# A helical minibinder against a HEPN domain protein

A histidine stood out on the target surface: in the starting model, several residues from one binder helix converged on it. The target was the MAE-28990/MAE-18760-like HEPN domain-containing protein of Aquisphaera giovannonii, possibly represented here by a single domain, and the binder was a 64-residue miniprotein.

Target sequence: MTVRGAIPILYAHWEGFVKSLGTAYLEFVLSRNKNFDNLKPNFLALGMKKHLHDATSTLKGRVFVEACDLILAKRSTRAYFLTLDAVETGSNLGYDLFANILHIVGLPFRPEYETARNTIIEPLRQFRNTIAHGKELVVNTVRYNELHQKTFALLALLRDDLDNAVTLKSYLA

Starting binder sequence: MKWEASEKIQKLILEVVETEVKAIEENGGLTPEDIEKLAKILKEIAIQSEKLREEIIEHFEKKE

Co-folded model of the target and the binder:
């Protein structure tokens, strides 16, 4: 027996849950009303994203010096960044984007996340894409149930990591 | 503490699998009754997904 209909649903849940968890955690950190220099540097990177993008649109070294001055000046200001687009899933959440999300929320890479690359994240994305392109997918119920259980375990791990970051105040410098 | 909406979604997606597999085994495909059952499950998944989003937000907003 092949499983087909449940895979896009599982993928959609995976992507949505990751995005919601990351966004809610970032909003929590903003609510602490800390200056950037009181927070780990990933949050300053989020606050500087637009300025850095604008600065890199030129080849002039003066602009790079000015960008560094701005980074140093912003450290002492209250942390602010837009959360809406901070957790980028691209409607095609694979391992590279997932790893970027871990980095921007300030979570360390666990061995479990690295193992998930080829056991959960890439297979789930590829299976969804195969179906979306109208191609035949051969995933039996044993394979599906394994992927299902592992996906929910990975989401629980991410939830617990973010919850622990709140409790331990890991967002602080 | 467990998030109820997440647990419900996990089980509901397995119900989609069970419905699909049973329909193929018994009828070689989905019957109108199977399609109606799947539509109800999908509606409930959508409801629980919205509830889960709310639970996530509320969880972090209530931290001390």
């Amino acid at each position: 027996m092949t499983v087909r209909g449940a895979i896009p649903i599982l993928y959609a849940h995976w992507e949505g849950f990751v995005k919601s968890l990351g966004t809610a955690y970032l909003e929590f950190v903003l609510s602490r009303n800390k200056n950037f220099d009181n927070l780990k540097p990933n949050f300053l990177a989020l606050g500087m994203k637009k300025h850095l993008h604008d600065a890199t649109s030129t080849l002039k070294g003066r602009v790079f010096v000015e960008a560094c001055d701005l980074i140093l000046a912003k450290r002492s200001t209250r942390a602010y960044f837009l959360t809406l687009d901070a957790v980028e899933t691209g409607s095609n959440l694979g391992y590279d984007l997932f790893a970027n999300i871990l980095h921007i929320v300030g979570l360390p890479f666990r061995p479990e996340y690295e193992t998930a690359r080829n056991t959960i994240i890439e297979p789930l994305r590829q299976f969804r894409n195969t179906i979306a392109h109208g191609k035949e997918l051969v995933v039996n119920t044993v394979r599906y149930n394994e992927l299902h259980q592992k996906t929910f375990a990975l989401l629980a791990l991410l939830r617990d990591d973010l919850d622990n970051a709140v409790t331990l105040k890991s967002y602080l410098a | 503490m467990k998030w109820e909406a997440s647990e419900k979604i996990q089980k509901l997606i397995l119900e989609v699998v069970e419905t699909e597999v049973k329909a193929i085994e018994e009828n070689g495909g989905l019957t109108p009754e199977d399609i109606e059952k799947l539509a109800k499950i999908l509606k409930e998944i959508a409801i629980q997904s919205e509830k889960l989003r709310e639970e996530i937000i509320e969880h972090f907003e209530k931290k001390e």

That histidine, H148, met Q10, I13 and L14 of binder helix 1, which continued toward the target's N-terminus. Helix 2 laid L52 and I56 against target F17 and set F60 among target A24, L162 and V166, while binder H59 and K63 made polar contacts with target D163.

Structures were predicted and effects judged by comparing the modelled interfaces, so nothing was measured. Each variant was built from, and compared with, the best design up to that point, called the template.

## The surfaces around target H148 and A24

The first variant combined Q10M, I13V and I56L, and its predicted binding was weaker. In helix 1, M10 added contacts with target L10 and H13, while the shorter V13 exchanged target L10 for A6. In helix 2, L56 lost target F17. Poorer packing at either former isoleucine could have been responsible, but the effects were not separable.

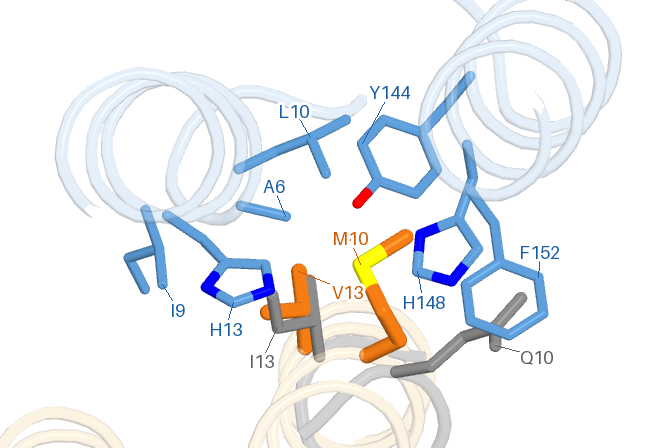
Binder I13V and Q10M, with old side chains in gray, new ones in orange and target residues, including I9, L10, H13 and H148, in blue. Only one of the repeated predictions is pictured each time, with dashes for its possible hydrogen bonds; the text follows the consensus of the predictions, so the two can differ.

F60M, near the end of helix 2, left predicted binding about the same. Methionine kept the phenylalanine's contacts with target A24, L162 and V166 and also reached Y25 and F28, although binder W3 lost target F17 and L21. A long, flexible nonpolar chain apparently could stand in for the ring. The template was retained.

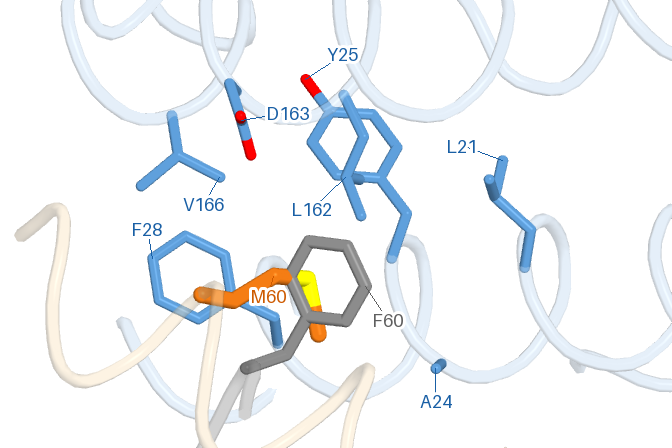
Binder F60M among target A24, Y25, F28, L162 and V166.

## The binding face of helix 1

With I13Y, predicted binding became much weaker. The isoleucine had lain against target I9, L10 and H148, whereas the tyrosine variant could not be placed reliably on the target. There were thus no new contacts to interpret, though a large ring with a polar tip may simply not have fitted.

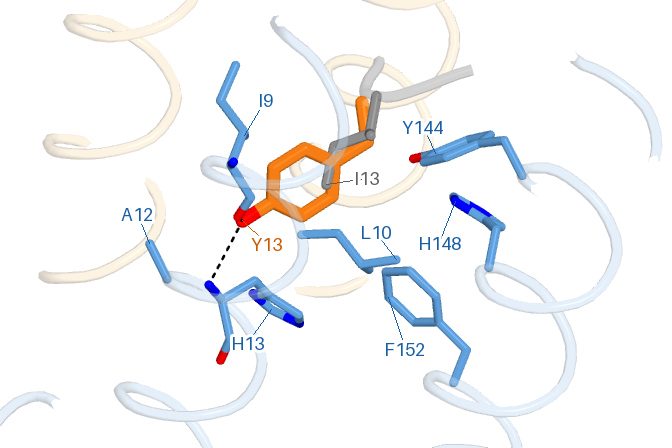
Binder I13Y with target I9, L10, H13, Y144 and H148.

I13Q, at the same position, also weakened predicted binding greatly. Glutamine still touched target I9 and H148 and formed a hydrogen bond to the I9 backbone, but it lost target L10, and the backbone hydrogen bond from binder Q10 to target H148 disappeared. The new bond probably did not repay the cost of burying an amide in largely nonpolar surroundings.

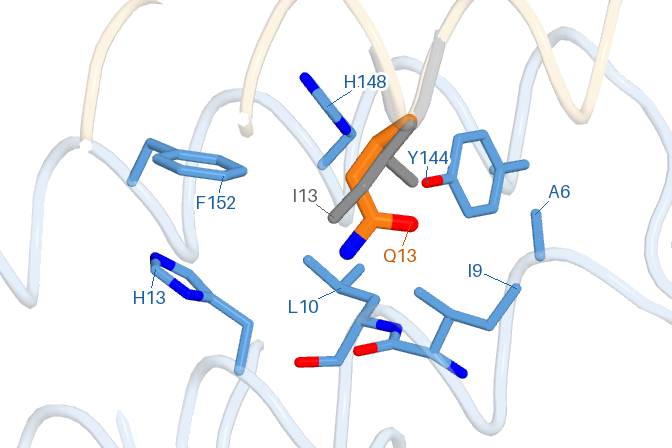
Binder I13Q beside target A6, I9, L10 and H148.

Q10I, V17F and E25F together gave weaker predicted binding. I10 added target H13 and L155 to the glutamine's partners, and binder F17 added target A6 and T141 to those of the valine. F25 had no stable partner, whereas the glutamate had touched target M1. More nonpolar contact was evidently not sufficient, and no single mutation could be blamed.

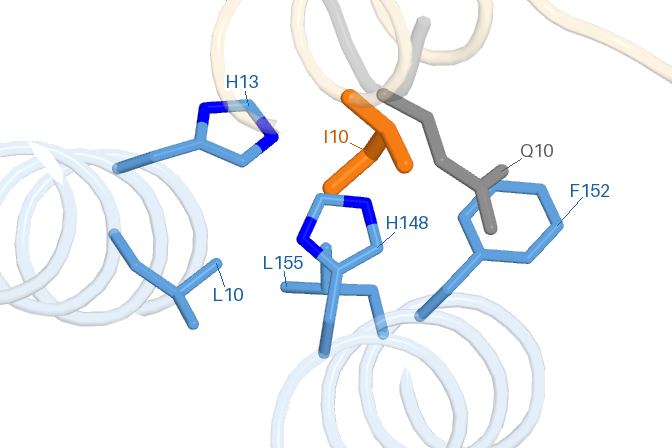
Binder Q10I near target H13, H148, F152 and L155.

The combination of Q10E, L14Q and V17A made no appreciable difference to predicted binding and was not carried forward. E10 preserved the contacts with target H148 and F152. Q14 traded packing against target H148 for a hydrogen bond to N145, and A17 kept target Y144 while losing V3. These positions seemed more accommodating than position 13.

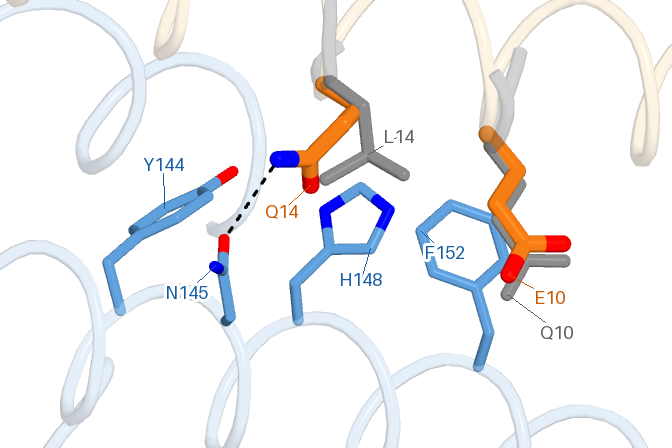
Binder Q10E and L14Q with target Y144, N145, H148 and F152.

## The contacts at target S20 and H148

After I56M in helix 2, predicted binding was essentially unchanged, and the template stood. Methionine covered the same target residues as isoleucine: F17, S20 and L21. Unlike the leucine in the first variant, it stayed in touch with target F17, perhaps because its longer, unbranched chain could adapt to the surface.

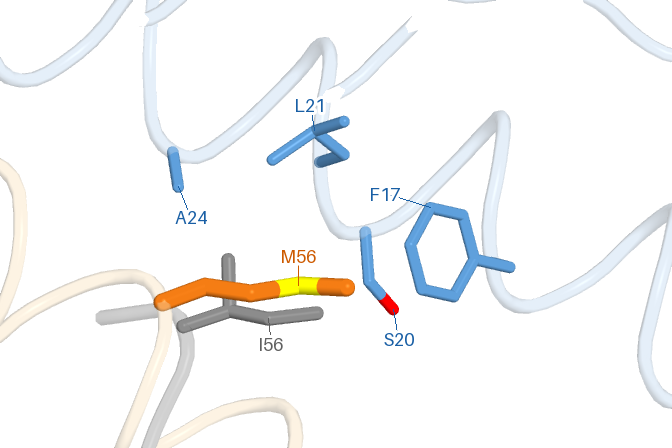
Binder I56M against target F17, S20, L21 and A24.

A variant carrying I13T, V21W and R53P was predicted to bind far more weakly. T13 kept target H148 and gained A6 but lost I9 and L10. W21 added target T141 to its contact with M1, and P53 rested on target S20, which the arginine had only grazed. Binder V16 and E20 also lost contacts near the target's N-terminus. Both a small polar residue at position 13 and a proline within helix 2, where it cannot donate a backbone hydrogen bond, were plausible causes.

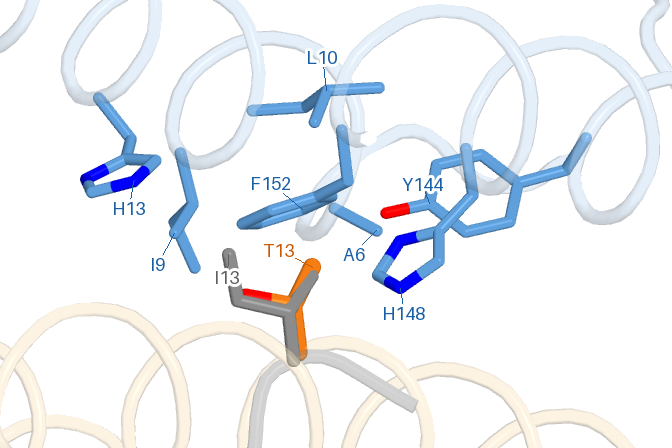
Binder I13T among target A6, I9, L10 and H148.

Q10M on its own left predicted binding level with the template and was not adopted. Like glutamine, methionine lay against target H148 and F152, and the backbone hydrogen bond to H148 persisted. The side-chain amide therefore appeared dispensable, and the first variant's loss more likely involved I13V, I56L or the combination of mutations.

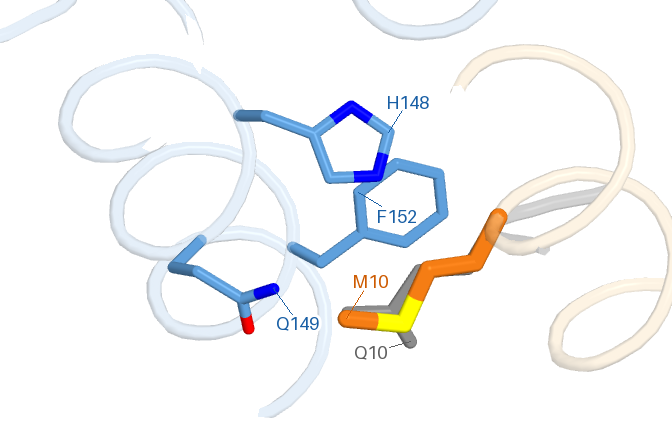
Binder Q10M beside target H148, Q149 and F152.

## The ends of the helices

V17A, I24E and E64Q were introduced together, and predicted binding was stronger. A17 kept target Y144 and gave up V3, while binder E20 now packed against target V3 and G5. E24 only brushed target T2, where the isoleucine had rested on M1. At the binder's C-terminus, Q64 reached target R32, whereas the glutamate had lacked a stable partner.

Smaller bulk at position 17 may have let helix 1 settle differently, but V17A had also appeared in a neutral variant, and none of these mutations was isolated. All three entered the new template.

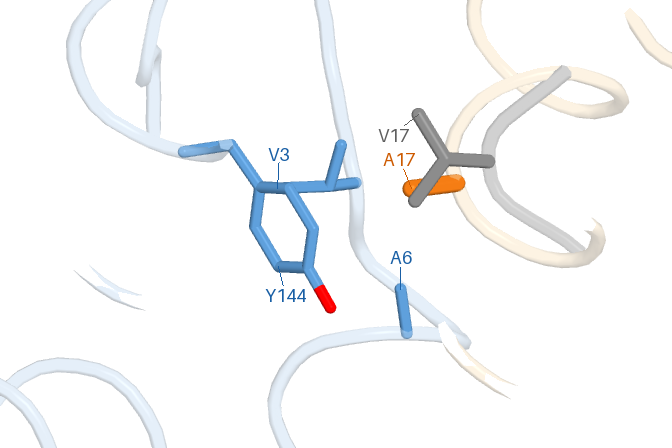
Binder V17A with target V3, A6 and Y144.

On this template, F60S weakened predicted binding. The phenylalanine had spanned target A24, Y25, F28, L162 and V166, of which serine retained only F28, and nearby binder I56 lost target L21. A short polar side chain presumably left this hydrophobic patch poorly covered.

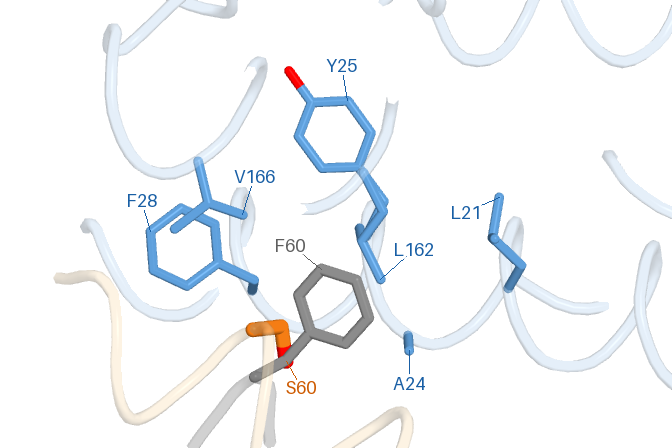
Binder F60S facing target A24, Y25, F28, L162 and V166.

## The region around target H13 and F17

With I9V, L14F and I56M, predicted binding stayed about where it was, so the template was kept. Binder V9 still touched target H13, F14 added target N145 to its contact with H148, and M56 again covered target F17, S20 and L21. These nonpolar exchanges preserved their partners, which may explain why the set was tolerated.

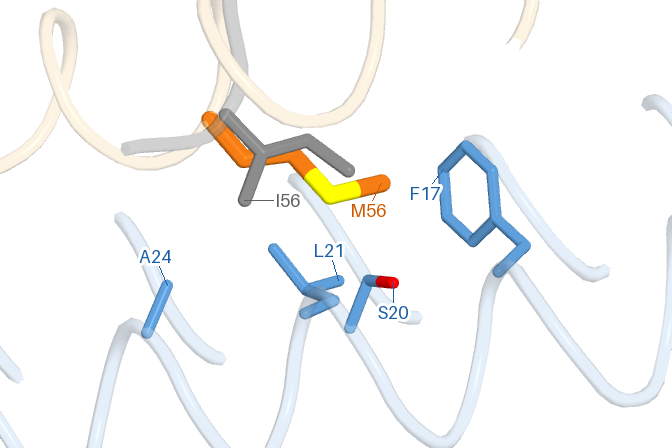
Binder I56M alongside target F17, S20, L21 and A24.

The single mutation L52T, in helix 2, strengthened predicted binding. Threonine lay against target F17 just as leucine had, and the only added contact was a distant one, between binder Q64 and target S31. The contacts did not readily explain the gain, although a smaller side chain may have eased the seating of the helix. T52 became part of the template.

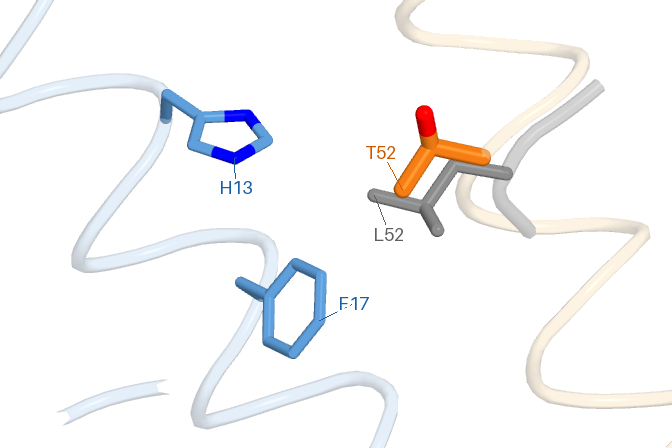
Binder L52T next to target H13 and F17.

S6L, Q10H and V21T, all in helix 1, yielded weaker predicted binding. L6 packed against target F17, which serine had merely skimmed. H10 kept the backbone hydrogen bond to target H148 and added a further bond to it, but lost both the packing on that residue and the template's hydrogen bond to target Q149. T21 remained as peripheral as the valine. Binder I56 also lost target F17, raising the possibility that L6 competed for the same ring.

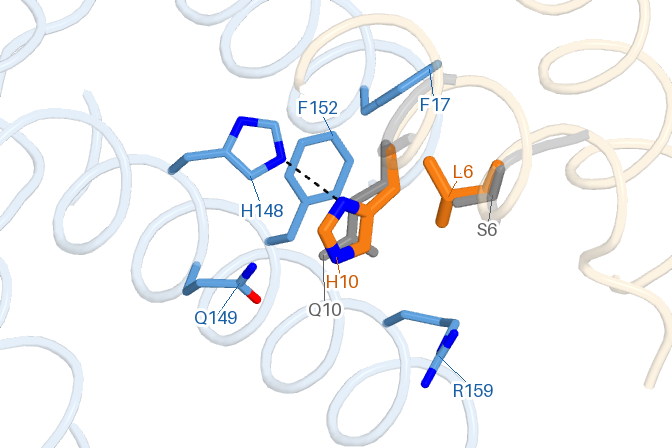
Binder Q10H and S6L with target F17, H148, Q149, F152 and R159.

## The patch at target L162 and the N-terminal rim

Predicted binding for the variant with E18D, T52L and F60L was weaker. Neither acidic residue at position 18 had a lasting target contact, and position 52 touched target F17 in both forms. L60 kept target A24 and L162 and gained F28, but lost Y25 and V166. Because T52L reversed a favorable mutation, the decline could not be assigned to position 60 from this variant alone.

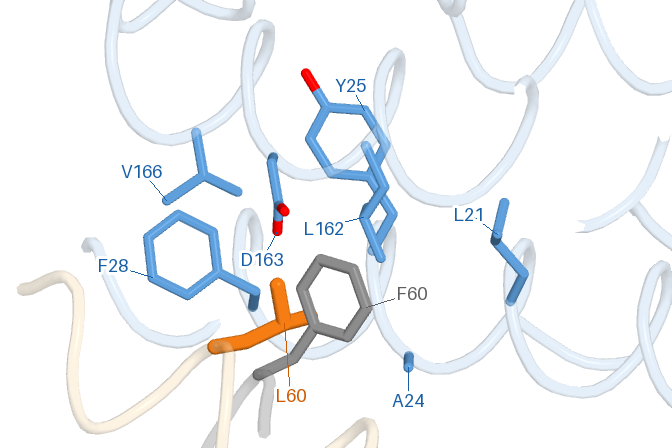
Binder F60L among target A24, Y25, F28, L162 and V166.

V21T by itself had little effect on predicted binding and was not retained. Valine and the similarly shaped threonine both made only glancing contact with target T2, V3 and T141, so the hydroxyl probably remained accessible to water. This pointed to S6L, Q10H or both as the likelier source of the earlier loss.

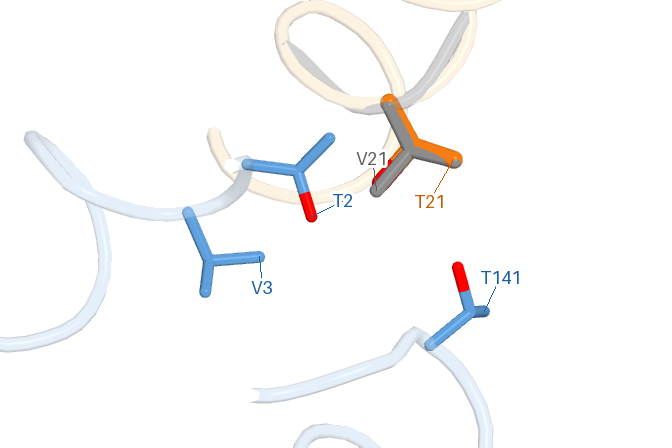
Binder V21T near target T2, V3 and T141.

F60L by itself made predicted binding weaker. Leucine touched target A24, F28, L162 and V166 but missed Y25, while binder K63 lost target F28 and binder Q64 lost target S31. Since methionine had been tolerated on the starting template and had reached Y25, the position seemed to require length as well as hydrophobicity, though not necessarily a ring.

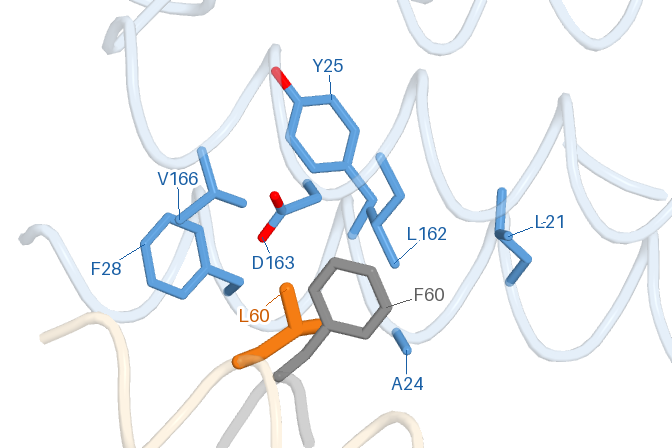
Binder F60L with target L21, A24, Y25, F28, L162 and V166.

## The interface as a whole

The best design carried V17A, I24E, L52T and E64Q. Its predicted binding was stronger than that of the starting binder, and its interface was modelled with confidence.

Final binder sequence: MKWEASEKIQKLILEVAETEVKAEEENGGLTPEDIEKLAKILKEIAIQSEKTREEIIEHFEKKQ

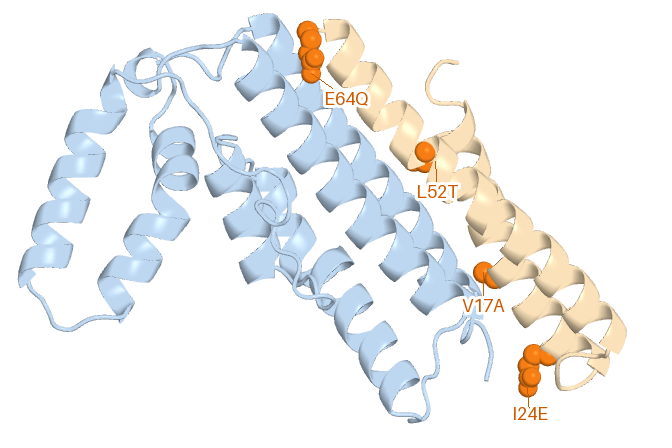
The final complex, with the target in pale blue, the binder in pale orange and the side chains changed from the start as orange spheres.

The predictions favored a binder with a well-fitted nonpolar anchor on each helix. On helix 1 this was isoleucine at position 13, set against target I9, L10, H13 and H148. Tyrosine or glutamine there was very costly, and the combinations containing valine or threonine also lost ground. On helix 2 it was position 60, where phenylalanine or methionine suited the patch around target A24, Y25, L162 and V166, and serine or leucine was best avoided.

Around these anchors, binder position 56 accepted isoleucine or methionine, both of which reached target F17, and position 52 did better with threonine than with leucine. Position 10 accepted glutamine, methionine and, in combination, glutamate against target H148 and F152, whereas isoleucine and histidine appeared only in variants predicted to bind more weakly. Polar contacts flanked this core, with binder E20 bonded to the backbone of target R4, G5 and A6, and binder H59 and K63 engaging target D163, although these positions were never varied.

At the edges, the predictions favored A17, E24 and Q64 as a set. Combinations that placed aromatic bulk at binder positions 17, 21 or 25, or a proline in helix 2, fared worse, though those mutations were not tested singly. Overall, the models rewarded a close fit at the anchors more reliably than added hydrophobic surface.